# Antibody variants against a Rhodococcus forkhead-associated protein

An arginine stands out in this site, set in a loop just past a short hydrophobic strand. It belongs to the target, a forkhead-associated protein from Rhodococcus, and the binder is an antibody Fv. All structures and outcomes here are model predictions, and experiments could show otherwise.

Target sequence: MNLTDLPPREHLPGQRSGGDQRWPGPQLVVIRGPGPTKGVALPLDRDLTALGSHPDAEIVLRHGTVSRRHARIRRDGERYVVCDSGSLTGTYVNRLPVDCADLAAGDEIRIGVFRMLFQLPDAF

Starting design: VH: EVQLVESGGGLVQPGGSLRLSCAASGFTRGDSLTNWVRQAPGKGLEWVGQIWTTNFIITTHYAESVKGRFTISRDDSKNSLYLQMNSLKTEDTAVYYCARVVQEGDKQIEYWGQGTTVTVSS VL: DIVMTQTPLSLSVTPGQPASISCKSSQSVLRNDGNSLLNWVLQKPGQSPQRLIYEGSNLDSGVPDRFSGSGSGTDFTLKISRVEAEDVGVYYCMQTLRLSTFGQGTKLEIK

Here is the predicted structure of the unmutated complex.
Amino acid sequence: MNLTDLPPREHLPGQRSGGDQRWPGPQLVVIRGPGPTKGVALPLDRDLTALGSHPDAEIVLRHGTVSRRHARIRRDGERYVVCDSGSLTGTYVNRLPVDCADLAAGDEIRIGVFRMLFQLPDAF
Amino acid sequence: EVQLVESGGGLVQPGGSLRLSCAASGFTRGDSLTNWVRQAPGKGLEWVGQIWTTNFIITTHYAESVKGRFTISRDDSKNSLYLQMNSLKTEDTAVYYCARVVQEGDKQIEYWGQGTTVTVSS
Amino acid sequence: DIVMTQTPLSLSVTPGQPASISCKSSQSVLRNDGNSLLNWVLQKPGQSPQRLIYEGSNLDSGVPDRFSGSGSGTDFTLKISRVEAEDVGVYYCMQTLRLSTFGQGTKLEIK
């Protein structure tokens, strides 16, 4: 049985299936990355989300350009703040290196070869 | 044969911890989505969380009722997933199932384990 | 979270007669390609749950064709054209569009 091509994308809660889906909350969407990662949606459903190549991160980005403990995104009330966690290659917001930065809807975050768009929920 | 087997349930006091295992066999390599689902005695099904695994990205997501207390992790060398449950409450008492969705050709197939029972009581 | 509401919560059916279970979601579960991400799951007494229908209307392998799913967006129906004794159990609808949620369940019994 070829179980392996991809899980049905409709059953992957972190993955947008199109441009007009209503988002359940704040998320990152991969706009450039290795392999078939473009378009993958990564919900930010905790007050603190660790990103890195370490298997214990909440979002694991598996690539040699990503430090084990690369970055973290903190929810502080209505604000979302991304901070670099001592990464080798840096954390970038809108192409500028940051120690920490407030995130606004539409900001681009780069961690290694992963470029991601920060999105906030729309009202319905 | 394709199989999921949960283990690690037991009796624990409130505030305690347990780690459940979901051992997988017969699955081919590839992207997978595995859910943890629980059922309290005499109650309906409740989604607990999930792990989505690809070659490049792994993410986990959790129901609000367990966020911050439960963590899903994986050990590829043992073909196993784990549900680490901390700060357990009496309302966490349930049978816990793992269920995995895979794609086969044009169809998706969902496999379920047999469940493992967790009892949180003084 | 998307709330899933089932009606009825309990159903007694004479063998050979049809049965119908309704599921309504608090938000649309329709994906951009026209598929609704709505599953039906059966738990027979003493058994693990099993999925019967995925994406609104697709029967899982091995599920008898007397089961059918219909609906779109927010309103969904599971139908059993002729209920048999083996169909006894609790039926759940489940959305998988966003952070999966189940309905309350509908217990089906034989009269």

Binder residues carry H: for the heavy chain or L: for the light chain, and target residues have no prefix. Numbering is sequential along each chain. Each candidate is made from the incumbent, the best design so far, which is initially the starting design.

## 1. H:I57->L

Taken alone, the H:I57->L candidate is predicted to bind far less tightly than the incumbent. In CDR-H2, H:I57 nestles against T37, V40 and F114, whereas the leucine version cannot be placed reliably on the target. Leucine has the same size but branches farther from the backbone, so shape seems to matter here. Isoleucine stays.

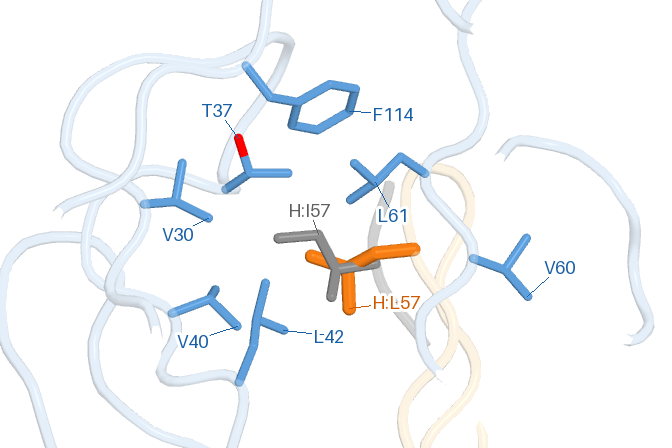
H:I57->L near T37, V40 and F114, with the old side chain gray, the new one orange and target residues blue. Each close-up shows one of several predicted models, with close polar atoms joined by dashes; the description keeps to bonds found in a majority of the models.

## 2. H:I58->Y

Compared with the incumbent, the binder carrying H:I58->Y shows a large loss of predicted affinity. H:I58 shares a backbone hydrogen bond with V60 and lies against V60 and R62. With tyrosine, no convincing binding arrangement emerges, perhaps because the ring is too bulky for such close backbone pairing. The edit is dropped.

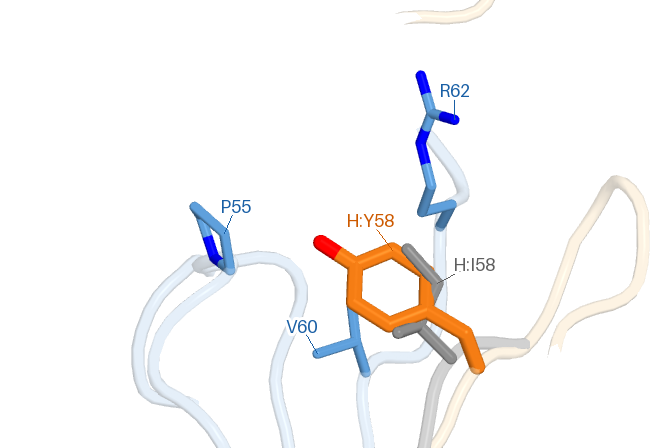
H:I58->Y with P55, V60 and R62.

## 3. L:L99->Y

Judged against the incumbent, the L:L99->Y candidate's modelled hold on the target is much firmer. The CDR-L3 leucine has no consistent partner, while tyrosine rests against W23 and hydrogen-bonds to D45 as the pose shifts. An aromatic ring tipped with a hydroxyl plausibly suits this pairing of tryptophan and carboxylate. This candidate becomes the incumbent.

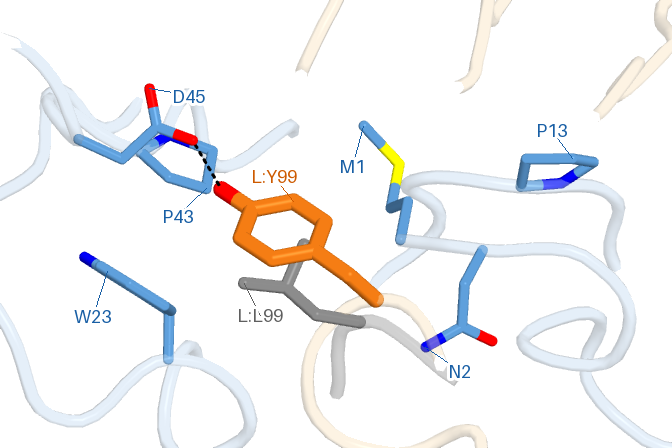
L:L99->Y with W23, P43 and D45.

## 4. H:Q103->W and L:Y99->T

Against the incumbent, H:Q103->W with L:Y99->T loses heavily on predicted binding. H:Q103 in CDR-H3 only grazes E10 and L12, and tryptophan leans on H11 instead. Threonine at L:99 gives up the W23 contact and the D45 hydrogen bond. The pose moves, and L:R98 gains a hydrogen bond to the P24 backbone. Losing the tyrosine is a likely cause, though the edits are not separated. Neither is kept.

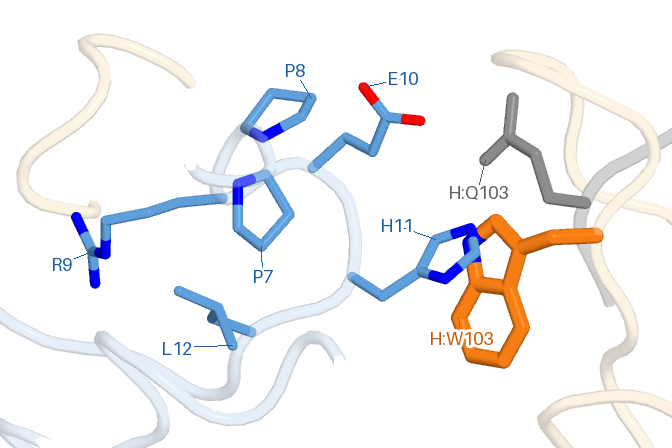
H:Q103->W with E10, H11 and L12.

## 5. H:L33->Y and L:E55->K

The computed interaction of the candidate with H:L33->Y and L:E55->K keeps about the strength of the incumbent. In a shifted pose, H:33 in CDR-H1 trades P13 for M1, N2, L3 and L6, and H:T54 loses its backbone hydrogen bond to R62. L:55 makes no lasting contact with either charge. The target's N-terminus may be too mobile to reward extra packing. The incumbent stands.

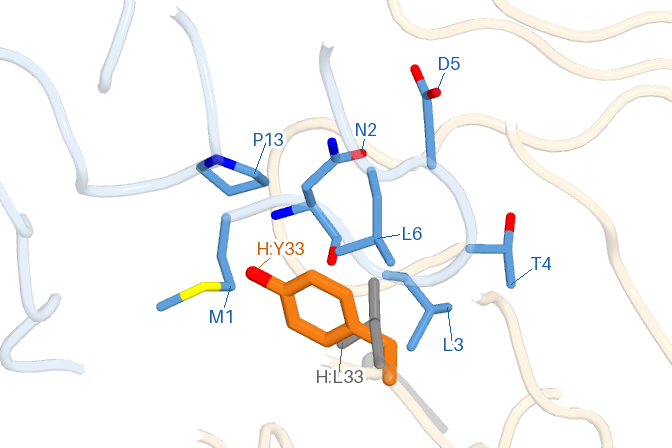
H:L33->Y with M1, N2, L3, L6 and P13.

## 6. H:F56->K

Predicted affinity for H:F56->K: a steep decline from the incumbent. H:F56 lies along the loop of P34, G35, P36 and T37, and its backbone pairs with that of R62. The lysine candidate finds no dependable pose. Proline and glycine probably offer a good surface for a flat ring and a poor one for a flexible, charged chain. Phenylalanine stays.

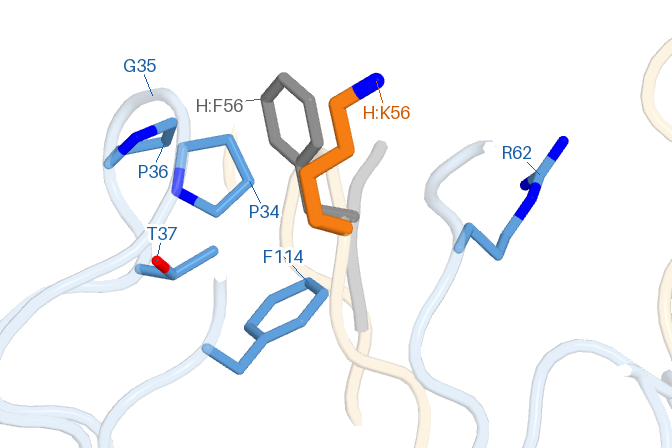
H:F56->K with P34, G35, P36, T37 and R62.

## 7. H:W52->R

On its own, H:W52->R is expected to make binding far weaker than the incumbent's. The tryptophan covers V40, and with arginine the binder's position becomes uncertain. Replacing a broad ring with a charge beside a nonpolar strand residue may be costly, but there are no new contacts to check this against. The edit is dropped.

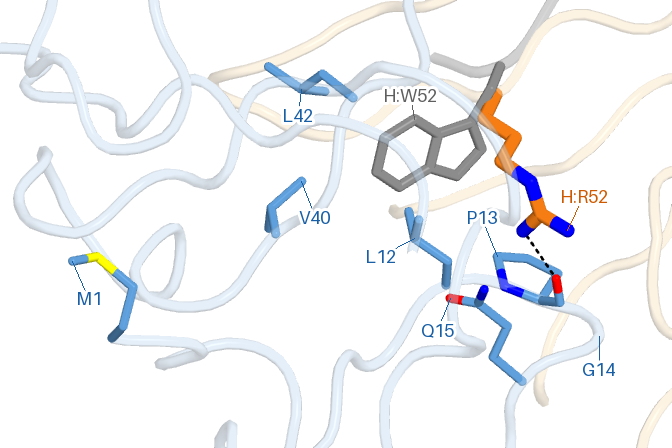
H:W52->R with Q15, V40 and L42.

## 8. H:T54->V and L:L97->G

Relative to the incumbent, the binder carrying H:T54->V and L:L97->G shows a large loss of computed affinity. Beforehand, H:T54 makes a backbone hydrogen bond to R62 and L:L97 just brushes R22. Afterwards, the complex has no trustworthy geometry. Valine removes a hydroxyl and glycine adds flexibility, so either could unsettle its loop. Both are discarded.

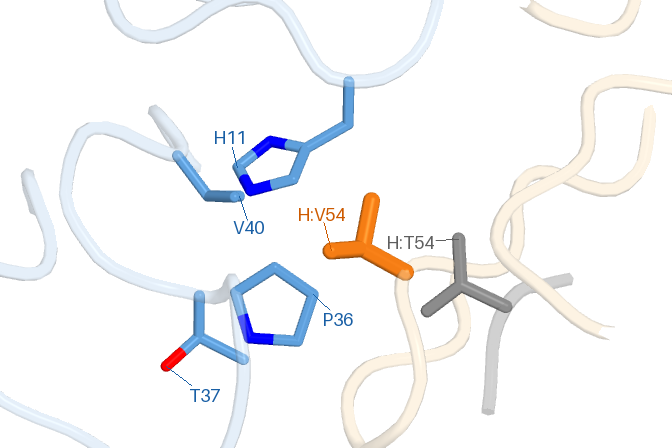
H:T54->V with H11, P36, T37 and V40.

## 9. H:Q50->Y and H:T54->V

With H:Q50->Y and H:T54->V, the predicted hold is much looser than the incumbent's. H:Q50 has no regular target partner, H:T54 bonds to R62, and the edited binder cannot be positioned with confidence. Sharing H:T54->V with candidate 8 makes that edit suspect, perhaps because the hydroxyl helps shape CDR-H2, but neither candidate isolates it. The incumbent is unchanged.

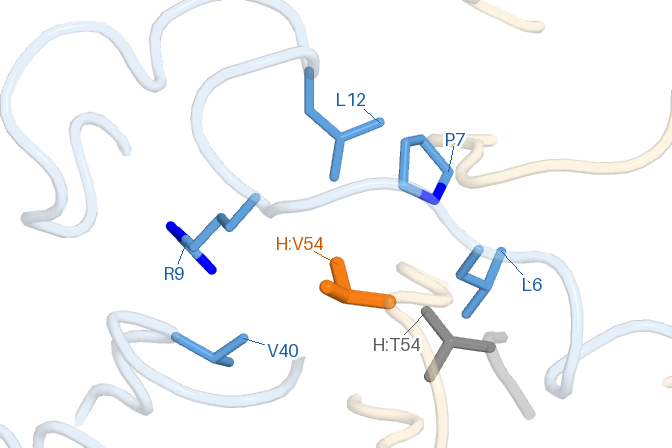
H:T54->V with P7, R9, L12 and V40.

## 10. H:N55->E

Against the incumbent, H:N55->E likely wins on modelled binding. Asparagine hardly reaches R62, whereas glutamate, in an adjusted pose, makes a backbone hydrogen bond to it. A negative charge near the arginine may also help, although no salt bridge is seen. This candidate is the new incumbent.

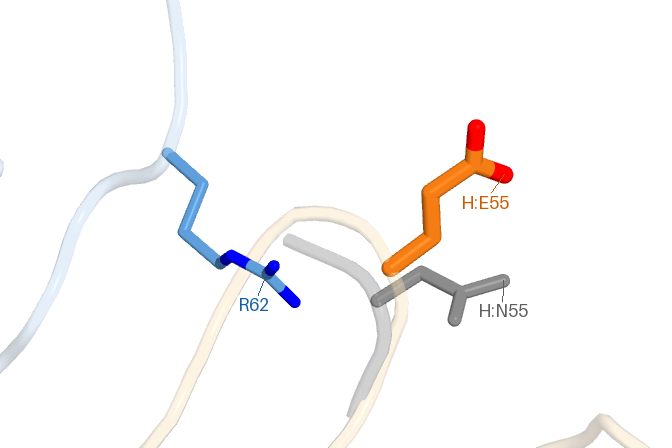
H:N55->E with R62.

## 11. H:W52->E and H:E55->Q

The predicted interaction of the candidate with H:W52->E and H:E55->Q loses strength against the incumbent. H:W52 contacts H11, Q15 and V40 in the incumbent, and glutamate holds none of them. Glutamine at H:55 preserves the backbone bond to R62, and H:I57 picks up L61. Lost tryptophan packing is the more visible explanation, but removing the charge at H:55 could contribute. Neither edit is kept.

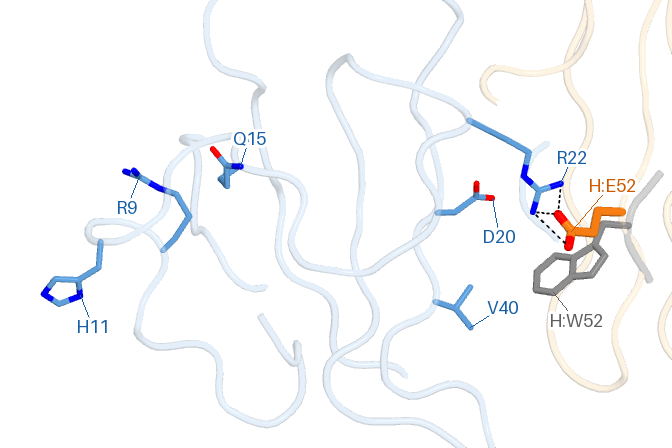
H:W52->E with H11, Q15 and V40.

## 12. L:L97->H

Predicted affinity for L:L97->H: no real departure from the incumbent. Leucine skims G14 and histidine skims R22. Neither engages the target closely, which may explain why the different chemistry matters so little. Leucine stays.

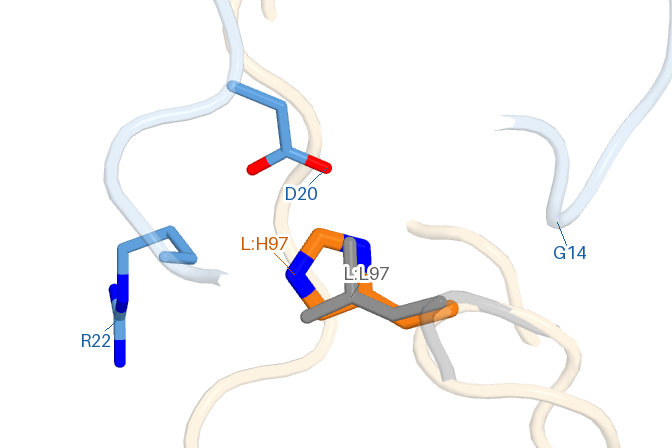
L:L97->H with G14, D20 and R22.

## 13. H:W52->I

Taken alone, the H:W52->I candidate is expected to bind much less tightly than the incumbent. As the pose shifts, isoleucine retains Q15 and meets M1, but loses H11 and V40. Together with the arginine and glutamate candidates, this suggests that the position needs tryptophan's breadth and that hydrophobicity alone is insufficient. The edit is dropped.

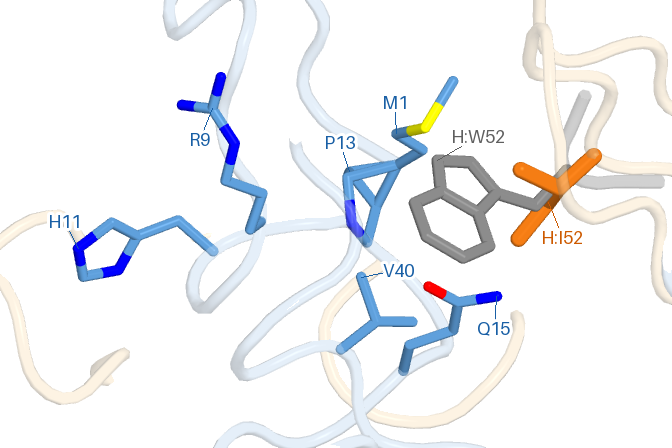
H:W52->I with M1, H11, Q15 and V40.

## 14. H:D106->G and L:T96->D

In comparison to the incumbent, the binder carrying H:D106->G and L:T96->D shows a gain in predicted affinity. H:106 in CDR-H3 has no persistent target contact before or after. L:T96 shares a backbone hydrogen bond with G14, which aspartate loses without replacement. The contacts do not explain the gain, and neither edit can be credited alone. Both pass into the new incumbent.

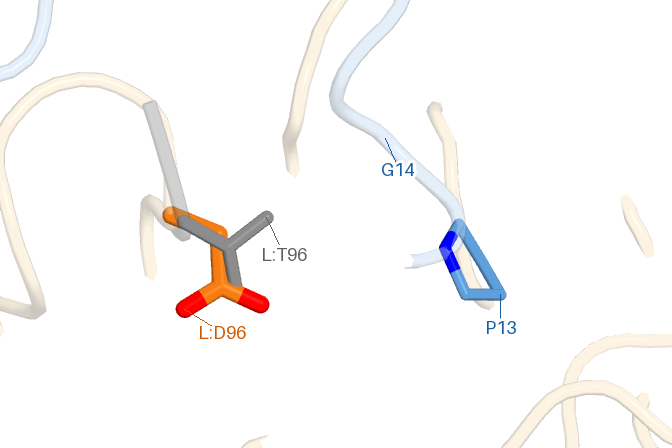
L:T96->D with P13 and G14.

## 15. H:I58->S

Judged against the incumbent, the H:I58->S candidate's computed hold is far looser. Serine keeps the backbone bond and contact with V60 but no longer lies against R62, and H:F56 loses P36. New contacts do not compensate: H:I57 meets L61, L:L37 meets P13, and H:T60 pairs backbones with E58. Since tyrosine also fares badly, a medium-sized aliphatic side chain seems to fit best. Isoleucine stays.

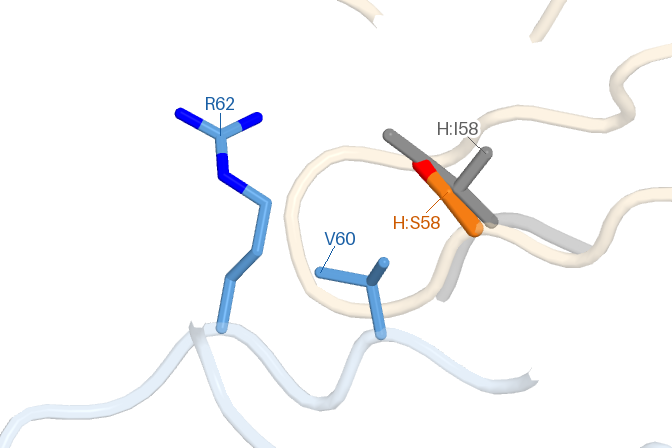
H:I58->S with V60 and R62.

## 16. L:D33->E

Against the incumbent, L:D33->E likely ties on predicted binding. The CDR-L1 aspartate makes glancing contact with R16, and glutamate finds no stable partner, while L:N32 gains a hydrogen bond to the G19 backbone. Lengthening an acid at the rim of the interface appears to change little. The edit is not carried forward.

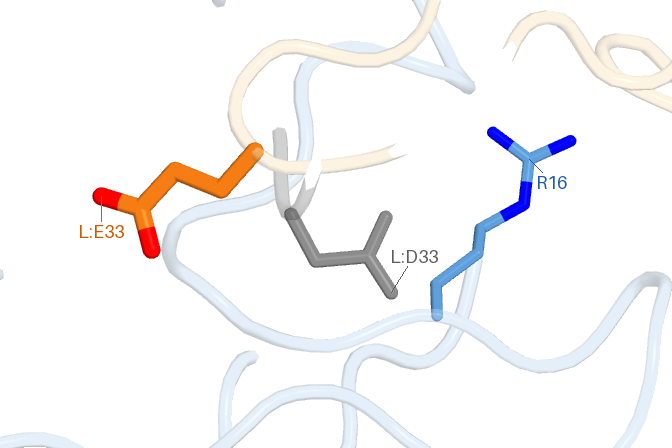
L:D33->E with R16.

## 17. H:F56->R and H:I58->Q

The modelled interaction of the candidate with H:F56->R and H:I58->Q loses much of the incumbent's strength. The original side chains cover the P34 to T37 loop, V60 and R62, while their backbones bond to R62 and V60. With both made polar, no reliable complex is predicted. This agrees with the single edits at these positions, though each one's share is unknown. The incumbent stands.

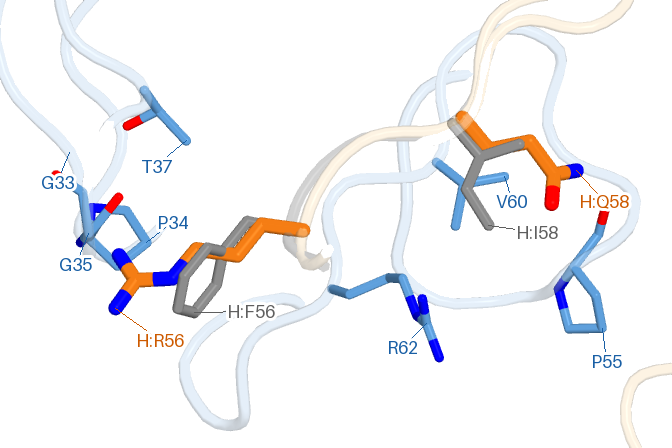
H:F56->R and H:I58->Q laid onto the earlier design's pose, with P34, G35, T37, V60 and R62.

## The best design

Candidate 14 ranks best overall, with a confidently modelled interface and predicted binding far better than the start. It carries H:N55->E, H:D106->G, L:T96->D and L:L99->Y.

Final design: VH: EVQLVESGGGLVQPGGSLRLSCAASGFTRGDSLTNWVRQAPGKGLEWVGQIWTTEFIITTHYAESVKGRFTISRDDSKNSLYLQMNSLKTEDTAVYYCARVVQEGGKQIEYWGQGTTVTVSS VL: DIVMTQTPLSLSVTPGQPASISCKSSQSVLRNDGNSLLNWVLQKPGQSPQRLIYEGSNLDSGVPDRFSGSGSGTDFTLKISRVEAEDVGVYYCMQDLRYSTFGQGTKLEIK

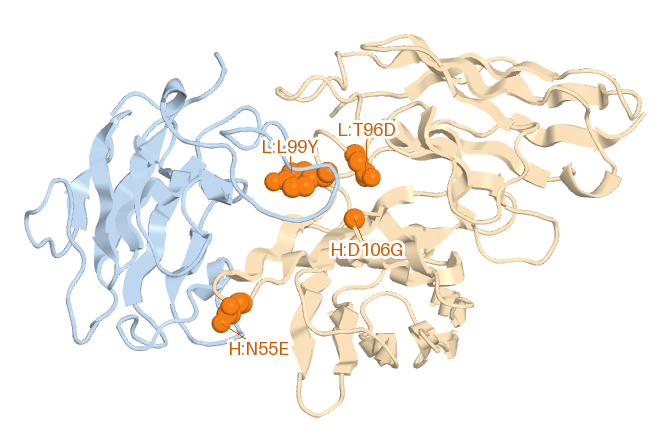
The whole final complex, with the target pale blue, the binder pale orange and side chains that differ from the start as orange spheres.

## What this target wants

The predictions favor a CDR-H2 that pairs its backbone with V60 and R62 and surrounds those bonds with closely fitting nonpolar side chains. That means tryptophan at H:52 over V40, phenylalanine at H:56 along P34 to T37, isoleucine at H:57 against T37, V40 and F114, and isoleucine at H:58 against V60 and R62. Near R62, glutamate is preferred to asparagine at H:55, and threonine is the safer choice at H:54, though that rests on paired edits.

On the light chain, they favor tyrosine at L:99, whose hydrogen bond to D45 persists in the final design alongside one from H:H61. Glycine at H:106 and aspartate at L:96 are favored as a pair, for reasons the contacts leave open.

The changes to avoid are charges at H:52 or H:56, a smaller hydrophobe at H:52, altered branching at H:57, and bulky or small polar residues at H:58. Extra contact with the target's N-terminus brings no predicted gain in these candidates, nor does histidine at L:97 or glutamate at L:33.